# Interface Edits in an Antibody Fv Against an Integrase Arm-Type DNA-Binding Domain

## The starting interface

The target was an integrase arm-type DNA-binding domain-containing protein from Enterobacteriaceae, and the sequence used may be one domain of it. The binder was an antibody Fv, made of a heavy-chain variable domain (VH) and a light-chain variable domain (VL).

Target sequence: MAVLTPPLSASEVQKAKPAAKDYELFDGQGLTLFVRTTGKKIWRFRYKRPGSTTRTTITLGYYPVMSLASARTLHAEKLALLVQGG

Starting design: VH: QVQLVESGGGLVQPGRSLRLSCAASGFTFSDYWMHWVRQVPGKGLEWVSGIYYDGSSTVYADFVKGRFTIARDNAKNSLFLQMNSLRAEDTALYYCAKFIYYTGNSDYYDVVWGQGTTVTVSS VL: AIQMTQSPSSLSASVGDRVTITCRTSQTEYPEINWYQQKPGKAPKLLIYDNSILASGVPSRFSGSGYGTDFTLTISSLQPEDFATYFCQQQEDGRSAFGQGTKVEIK

The predicted pose of the binder on its target:
């Protein structure tokens, strides 16, 4: 069964608070905001490489220098490359 | 002014207990992890314990081995370290500290240390 | 547990020298390295946080750099007030660890 998770808002990104452990918030299609216990916020892209059975995670950039909008733009570029086979 | 003031240090015999206190002022104490760090004179810094802002999570260095308990009272802006089964190697200057923390706001006081309180464990 | 290896344990230098102190962390994902200066009888003072960001009021002769697990504090031109002990620090999951310290002494 699929779990429906709404996309993040800019407000949710800004207001995400550190927890007792590192955690992730999901924007969809493998784009995540990784929130460290220090409050540092990192945009990541989680995907399967062609021919692999495991997911790979790469760093896209750091909030707030990289905004939600900028993260989505870079994510779309990376996702398009995967669809094209690289 | 942003300040941390430790108290409760002293001379105790091995095997005895001591409770350290730390009074915080000048910042919103309940927003931050708080920590204890110790230092033997002339030696390095050694992290002892940390406590999450609402007290729901506590972490300890391996050498603590259940002997110390960190606690906080956010209503009184106070941090505590209950130290049981004290050993000679626990002799040190004990600091209360707030480390770097990214709040999304400008915060001129990202890191705060107290002056420390001395614990001496000796026969 | 986080392991921090700091080197050298001490060094001798003259005013005007370039000084380099290194720190290696056992943590491989997103290290957040801070650097402190400590003078005798004083609490540590933050110099650098998040690997490379200069703390408020710290002279620009101090810089931090690194990638992966290897991090460096550099003093570009040592001043008389810089003779002190320096520590690196790593934070993760509410835990922390410090390097063993580097004592910078006058030659």
């Amino acid at each position: 069964m699929a779990v429906l998770t709404p996309p993040l808002s800019a407000s949710e990104v800004q207001k995400a608070k550190p927890a007792a452990k590192d955690y992730e918030l999901f924007d969809g299609q493998g784009l995540t905001l990784f929130v460290r216990t220090t409050g540092k916020k990192i945009w990541r892209f989680r995907y399967k490489r062609p021919g692999s059975t495991t997911r790979t995670t790469i760093t896209l950039g750091y909030y707030p220098v990289m905004s939600l909008a900028s993260a989505r733009t870079l994510h779309a570029e990376k996702l398009a490359l995967l669809v094209q086979g690289g | 002014q942003v300040q941390l003031v430790e108290s409760g240090g002293g001379l105790v015999q091995p095997g005895r207990s001591l409770r350290l206190s730390c009074a915080a002022s000048g910042f919103t104490f309940s927003d931050y992890w708080m920590h204890w760090v110790r230092q033997v004179p002339g030696k390095g810094l050694e992290w002892v314990s940390g406590i999450y802002y609402d007290g729901s999570s506590t972490v300890y260095a391996d050498f603590v081995k259940g002997r110390f308990t960190i606690a906080r009272d956010n209503a009184k802006n106070s941090l505590f370290l209950q130290m049981n089964s004290l050993r000679a190697e626990d002799t040190a200057l004990y600091y209360c500290a707030k480390f770097i923390y990214y709040t999304g706001n400008s915060d001129y006081y990202d890191v705060v240390w107290g002056q420390g309180t001395t614990v001496t464990v000796s026969s | 547990a986080i392991q921090m290896t700091q080197s050298p344990s001490s060094l001798s230098a003259s005013v005007g020298d370039r000084v380099t102190i290194t720190c290696r962390t056992s943590q491989t994902e997103y290290p957040e390295i801070n650097w402190y200066q400590q003078k005798p009888g004083k609490a540590p003072k933050l110099l650098i946080y998040d690997n490379s960001i200069l703390a408020s009021g710290v002279p620009s002769r101090f810089s931090g750099s690194g990638y992966g697990t290897d991090f460096t504090l550099t003093i570009s031109s040592l001043q008389p007030e810089d003779f002190a002990t320096y520590f690196c620090q790593q934070q993760e999951d509410g835990r922390s660890a410090f390097g063993q310290g580097t004592k910078v002494e006058i030659k």

Residues were numbered sequentially along each chain as shown. Structures and binding effects alike were computed predictions, not measurements, and whether any design really binds is unknown.

In the starting model, VH sat over a target loop. VH Trp33 and Tyr52 rested on target Ala20, and Tyr52 also reached Ala19 and the backbone of Pro18. In CDR-H3, VH Tyr101 covered target Pro18 and Thr38, while Tyr102 paired backbone to backbone with Thr38. VL faced a strongly basic strand surface. VL Tyr30 lay against target Phe34, Ile42, Arg44 and Thr59, VL Glu32 formed a salt bridge with Arg36, and VL Asp50 formed one with Lys40. VL Gln91 and Asp93 lay near the loop residues Thr38 and Asp22.

Each design below was compared with the best design so far, called the reference. Its edits were carried forward only where it is said to have become the new reference.

## CDR-L3 and CDR-L1 over the loop and strands

The first edit placed asparagine in place of VL Asp93. In CDR-L3, Asp93 held its negative charge close to that of target Asp22, and its backbone hydrogen-bonded to Thr37. The design was level with the reference by the score, so Asp93 stayed. Asn93 kept the backbone bond, and its side chain gained a hydrogen bond to the backbone of Asp22. Removing the like charge plausibly suited this spot, but no clear benefit appeared.

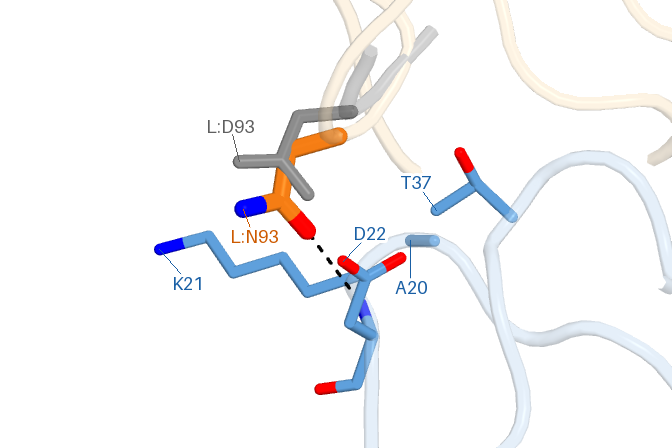
Asparagine in place of VL Asp93, with the old side chain gray, the new one orange and target Ala20, Lys21, Asp22 and Thr37 blue. The close-ups each come from a single predicted structure, whose polar contacts are dashed; the discussion ignores those that don't recur across predictions.

The next design carried aspartate in place of VL Tyr30, the CDR-L1 residue lying across the strands, which also hydrogen-bonded to target Thr59. It was superior to the reference by the score and became the new reference. Asp30 formed a salt bridge with target Arg44 and hydrogen bonds to Thr59 and Tyr62, while its backbone still bonded to Arg36. A negative charge probably suited this basic surface better than a neutral ring.

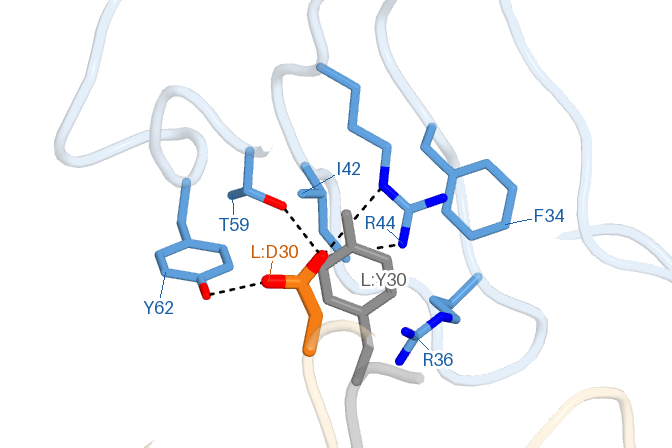
Aspartate in place of VL Tyr30, shown with target Phe34, Arg36, Ile42, Arg44, Thr59 and Tyr62.

Serine was then tried in place of VL Asp30, with its links to target Arg44, Thr59 and Tyr62. This design was expected to be a far weaker binder, and Asp30 was retained. Ser30 kept only the backbone hydrogen bond to Arg36. VL Glu32 gained a salt bridge with Lys40, but VH Trp33 lost its contact with Thr37. The short, uncharged side chain could not replace the salt bridge, which likely accounts for much of the drop.

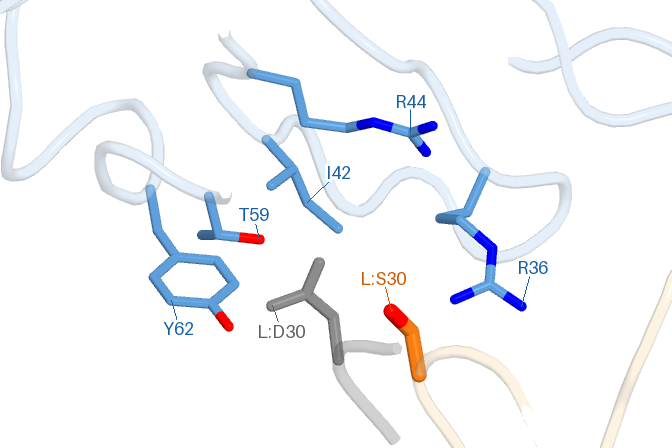
Serine in place of VL Asp30, shown with target Arg36, Ile42, Arg44, Thr59 and Tyr62.

## CDR-L2 and the heavy-chain loops

In CDR-L2, glutamate was placed in place of VL Asp50, which lay against target Lys40 and formed a salt bridge with it. The edit was predicted to diminish binding greatly, and Asp50 stayed. The model could not place Glu50 reliably. Because the negative charge was preserved, the added length is the likelier problem.

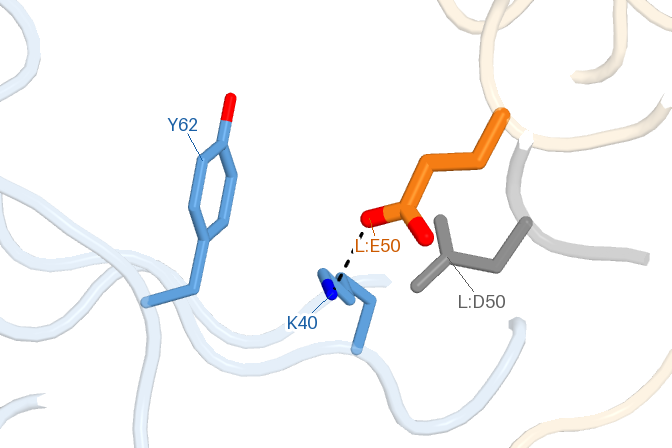
Glutamate in place of VL Asp50, shown with target Lys40 and Tyr62.

Two CDR-H3 edits came together: arginine in place of VH Tyr101, which covered target Pro18, and asparagine in place of VH Tyr102, which touched Thr38 and Gly39 and shared a backbone pairing with Thr38. By the score, the design was neither clearly better nor clearly worse than the reference, which was left unchanged. Arg101 only grazed Pro18 and Thr38, whereas the backbone at Asn102 bonded with both Thr38 and Lys40. That preserved pairing may have offset the lost ring contacts.

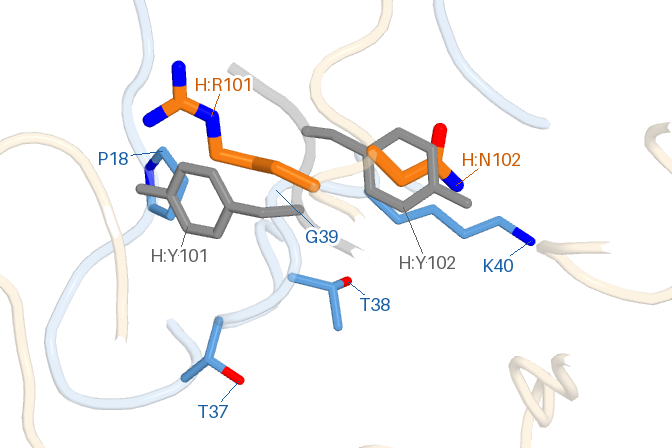
Arginine in place of VH Tyr101 and asparagine in place of VH Tyr102, shown with target Pro18, Thr37, Thr38, Gly39 and Lys40.

Another design combined threonine in place of VH Ser57, which lightly touched target Ala20 from CDR-H2, with tyrosine in place of VH Asn105, a CDR-H3 residue at the margin of Gln14, Tyr63 and Pro64. It was expected to be a weaker binder, and neither edit was kept. Thr57 settled on Ala20 and Tyr105 on Gln14 and Pro64, yet VH Trp33 lost its contact with Thr37. Larger side chains may have shifted the heavy chain slightly, though the pair cannot be separated.

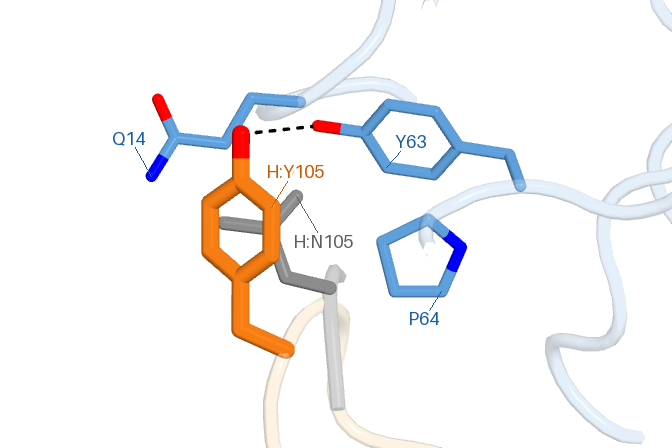
Tyrosine in place of VH Asn105, shown with target Gln14, Tyr63 and Pro64.

## The acidic light-chain positions and their neighbours

Phenylalanine in place of VL Asp30 was paired with arginine in place of VL Asp93. Asp30 held the salt bridge to target Arg44, and Asp93 now lay against Lys21 and Asp22. The design was far inferior by the score, and both aspartates remained. Neither new residue was placed with confidence. Phe30 brought no charge to meet Arg44, a plausible cost, but the share owed to Arg93 is unknown.

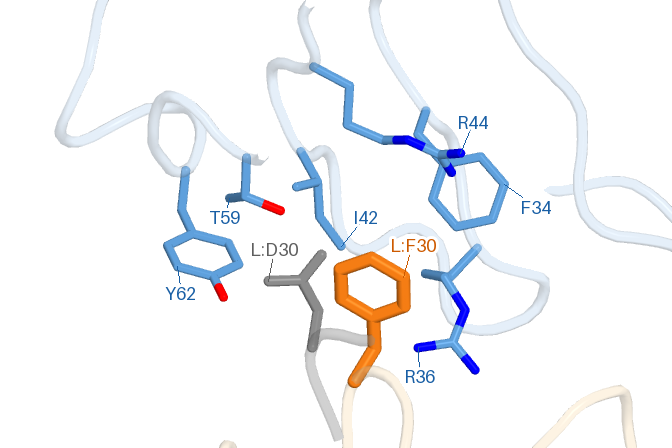
Phenylalanine in place of VL Asp30, shown with target Phe34, Arg36, Ile42, Arg44, Thr59 and Tyr62.

Lysine in place of VL Asp30 came with tryptophan in place of VL Asp50, so the partners of target Arg44 and Lys40 changed at once. Binding was predicted to be greatly diminished, and the reference stood. Again the model gave no reliable placement for either residue. Lys30 would set positive charge against a positive surface, and Trp50 would remove a negative one; both probably hurt, in unknown proportion.

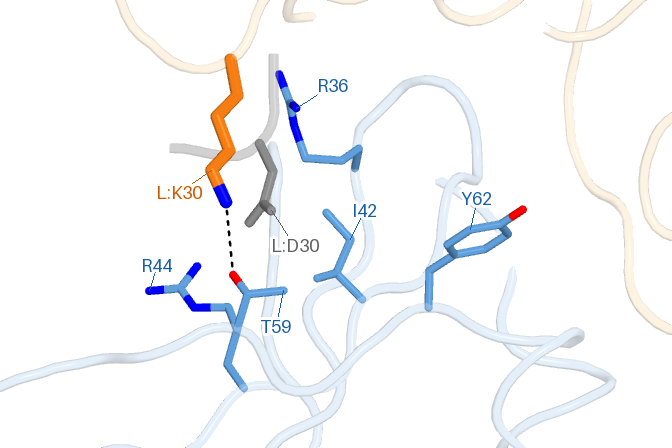
Lysine in place of VL Asp30, shown with target Arg36, Ile42, Arg44, Thr59 and Tyr62.

A single edit followed in CDR-L1, threonine in place of VL Glu32. Glu32 formed a salt bridge with target Arg36, hydrogen-bonded to Thr38 and lay against Lys40. Without it, the design was expected to be a much weaker binder, and Glu32 was kept. Thr32 had no dependable position in the model. Its lack of charge between two basic residues is the simplest explanation.

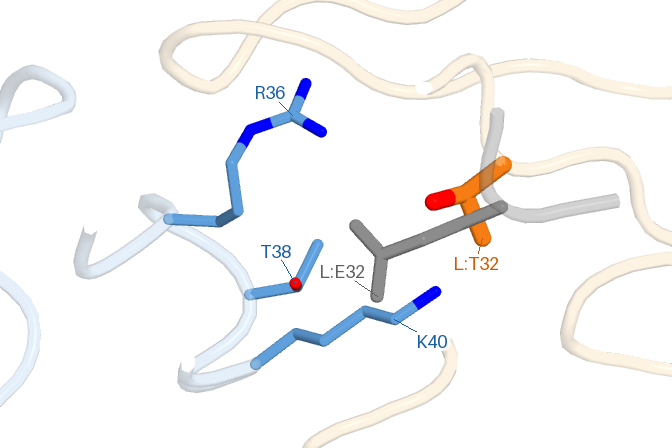
Threonine in place of VL Glu32, shown with target Arg36, Thr38 and Lys40.

Serine in place of VL Gln27, which made only slight contact with target Arg36, was joined to phenylalanine in place of VL Asp50, the salt-bridge partner of Lys40. The design scored as far inferior to the reference, and both edits were dropped. Neither residue could be located confidently. A neutral, bulky ring at position 50 was probably a poor match for Lys40, although Ser27 may have contributed.

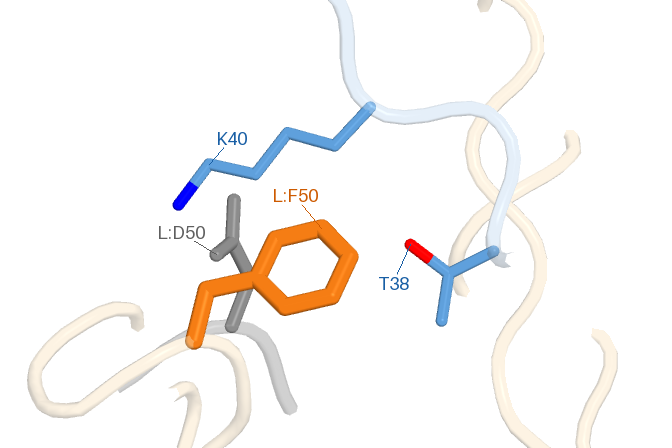
Phenylalanine in place of VL Asp50, shown with target Thr38 and Lys40.

## CDR-H2 with CDR-L1, and CDR-L3 again

Phenylalanine in place of VH Tyr52, which rested on target Ala19 and Ala20, was combined with glutamine in place of VL Glu29, which formed a salt bridge with Arg44 and a backbone hydrogen bond to Arg36. The pair was predicted to boost binding and became the new reference. Phe52 kept both alanine contacts. Gln29 kept the backbone bond and lay against Arg44 without the salt bridge. A nonpolar ring fits the alanines well, but the contacts do not show which edit helped.

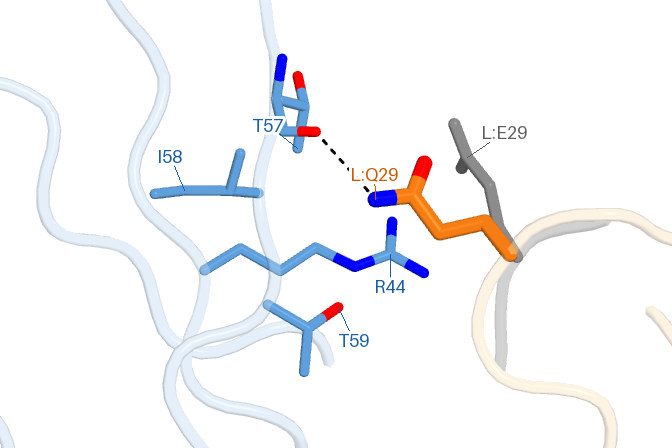
Glutamine in place of VL Glu29, shown with target Arg44, Thr57, Ile58 and Thr59.

Asparagine in place of VL Asp93 was then tried again, in this changed background. Asp93 touched target Lys21 and Asp22 and hydrogen-bonded to the backbone of Asp22 despite the like charge nearby. This time the design was superior by the score and became the new reference. Asn93 retained that bond and added one from its own backbone to Thr37. Loss of the repulsion is a reasonable cause, though why it counted more here is unclear.

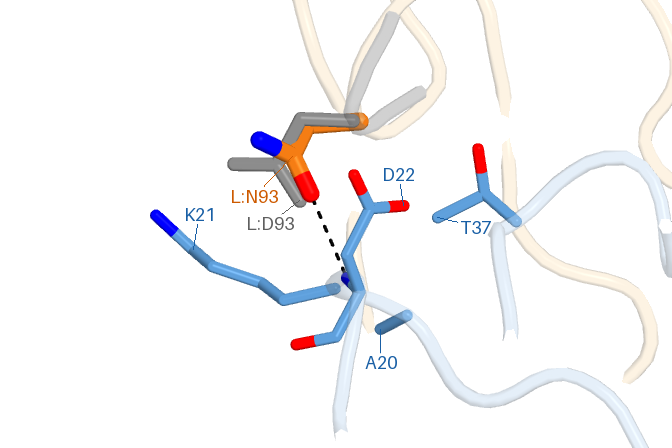
Asparagine in place of VL Asp93 in the later background, shown with target Ala20, Lys21, Asp22 and Thr37.

## CDR-H3 and the light-chain loops beside it

Serine in place of VH Asp110, which had no lasting contact with the target, accompanied leucine in place of VL Gln91, which lay against target Thr38. The design was inferior by the score and was not carried forward. Leu91 still covered Thr38, and VL Gln29 gained contact with Thr57. The contacts do not explain the decline.

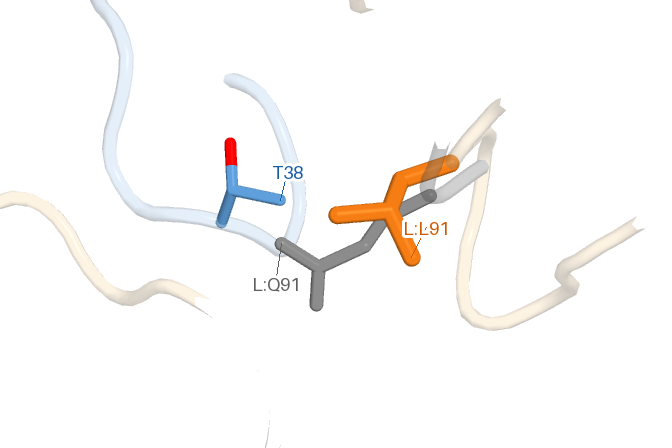
Leucine in place of VL Gln91, shown with target Thr38.

Leucine in place of VH Tyr101, which lay on target Pro18 and Thr38, was paired with threonine in place of VL Pro31, which only brushed Arg36. This combination was expected to bind more weakly, and the reference was kept. Leu101 held Thr38 but not Pro18, and Thr31 made no lasting contact. VH Trp33 lost Thr37, and VL Gln29 lost its backbone bond to Arg36, while VL Gln91 gained one there. The smaller, nonaromatic Leu101 may have contributed, but Arg101 had earlier weakened the same contacts without clear cost.

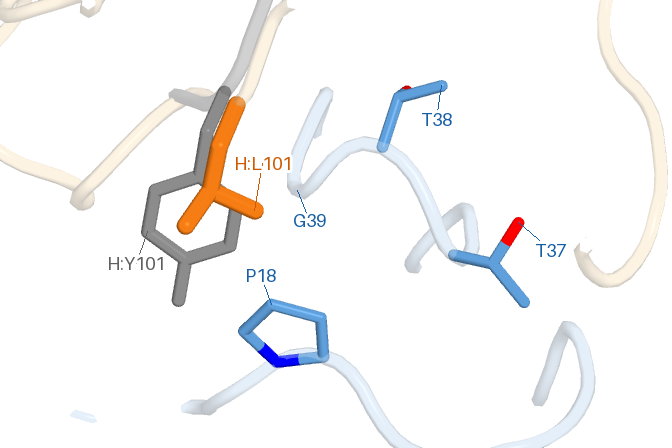
Leucine in place of VH Tyr101, shown with target Pro18, Thr37, Thr38 and Gly39.

Glycine in place of VH Thr103, which had no lasting target contact, came with aspartate in place of VL Glu92, which made slight contact with target Thr37. Together they were predicted to boost binding and became the new reference. Gly103 came lightly against Lys17, Pro18 and Thr38, and the side chain of VH Trp33 gained a hydrogen bond to the backbone of Thr37. Asp92 lay near the like charge of Asp22, so that contact does not explain the gain; the smaller residues may have allowed a closer fit.

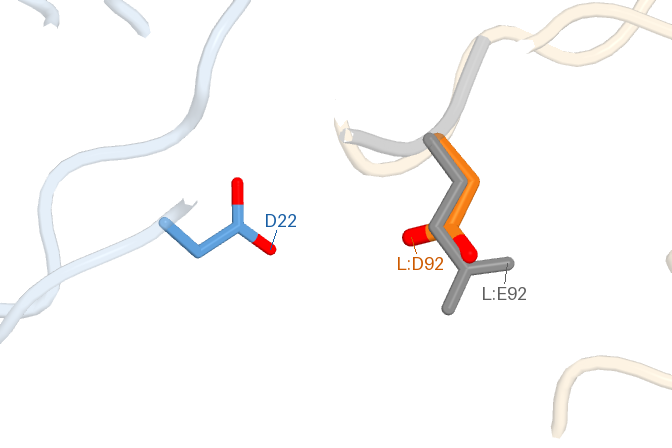
Aspartate in place of VL Glu92, shown with target Asp22.

Phenylalanine in place of VH Tyr53, at the edge of target Pro18, was tried with lysine in place of VH Gly103, which grazed Lys17, Pro18 and Thr38. The design was inferior by the score, and the reference kept Tyr53 and Gly103. Phe53 settled more fully on Pro18, but Lys103 made no lasting contact. A long, positive side chain near Lys17 was plausibly unfavorable, though the edits were not tested apart.

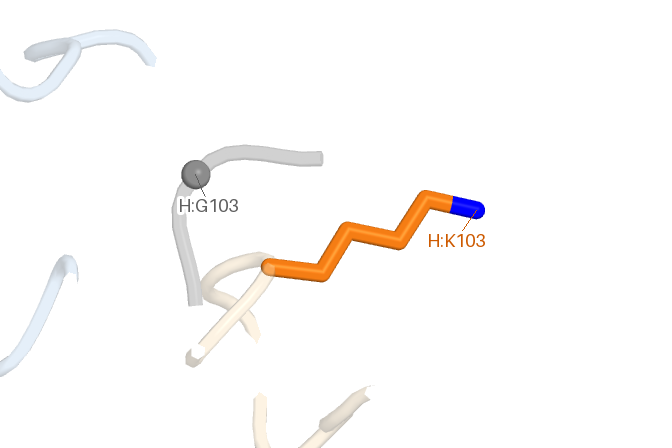
Lysine in place of VH Gly103, with the old binder laid onto the new pose and no target residue close enough to be drawn.

Proline in place of VH Ile100, which touched target Thr38 only lightly, was combined with glutamate in place of VL Gln29. Gln29 bonded through its backbone to Arg36 and through its side chain to the backbone of Thr57, and lay against Arg44. The pair was predicted to diminish binding, and neither edit was adopted. Glu29 formed a salt bridge with Arg44 but lost both hydrogen bonds, while Pro100 made no lasting contact. The added charge evidently did not compensate for whatever the pair cost.

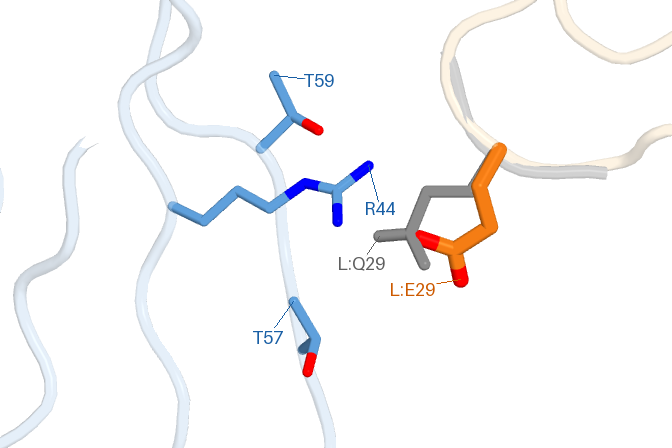
Glutamate in place of VL Gln29, shown with target Arg44, Thr57 and Thr59.

## The final design

The best design overall was the one that introduced VH Gly103 and VL Asp92. It also carried VH Phe52 and VL Gln29, Asp30 and Asn93, and was far superior to the starting design by the score.

Final design: VH: QVQLVESGGGLVQPGRSLRLSCAASGFTFSDYWMHWVRQVPGKGLEWVSGIFYDGSSTVYADFVKGRFTIARDNAKNSLFLQMNSLRAEDTALYYCAKFIYYGGNSDYYDVVWGQGTTVTVSS VL: AIQMTQSPSSLSASVGDRVTITCRTSQTQDPEINWYQQKPGKAPKLLIYDNSILASGVPSRFSGSGYGTDFTLTISSLQPEDFATYFCQQQDNGRSAFGQGTKVEIK

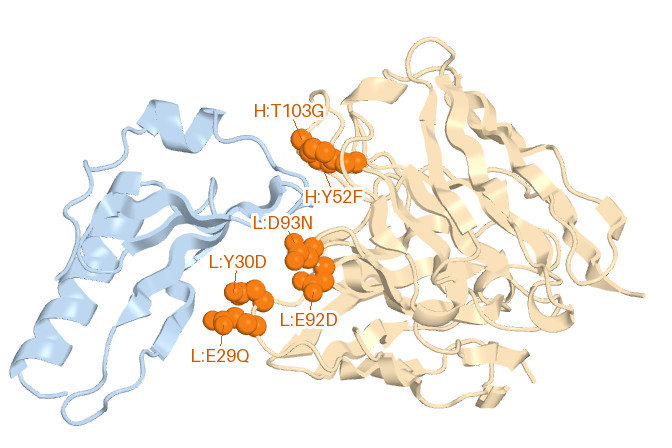
The whole final complex, with the target pale blue, the binder pale orange and the side chains that differ from the start shown as orange spheres.

## What this target wants from a binder

The predictions most clearly favored three acidic residues in VL, set against the target's basic strands. Position 30 wanted aspartate for Arg44: it outscored tyrosine, and serine alone was far worse. Position 32 wanted glutamate between Arg36 and Lys40, since threonine alone was far worse. Position 50 wanted aspartate for Lys40, and even glutamate failed there, so length mattered as well as charge. Neutral or positive replacements at these sites were best avoided.

More negative charge was not always better. Near target Asp22, asparagine at VL 93 was level with aspartate in one background and superior in another. At VL 29, glutamine belonged to the better design in both comparisons with glutamate, but always alongside a heavy-chain edit. The benefit of aspartate at VL 92 was likewise never separated from that of VH Gly103.

On the heavy chain, the models favored aromatic contact with the loop around Pro18 to Ala20, with phenylalanine acceptable at VH 52 and Trp33, never edited, reaching Ala20 and Thr37. Tyr101 and Tyr102 were less strictly required, since their joint replacement changed little in an early background. A small residue at VH 103 appeared preferable to lysine, with the doubt that belongs to paired edits.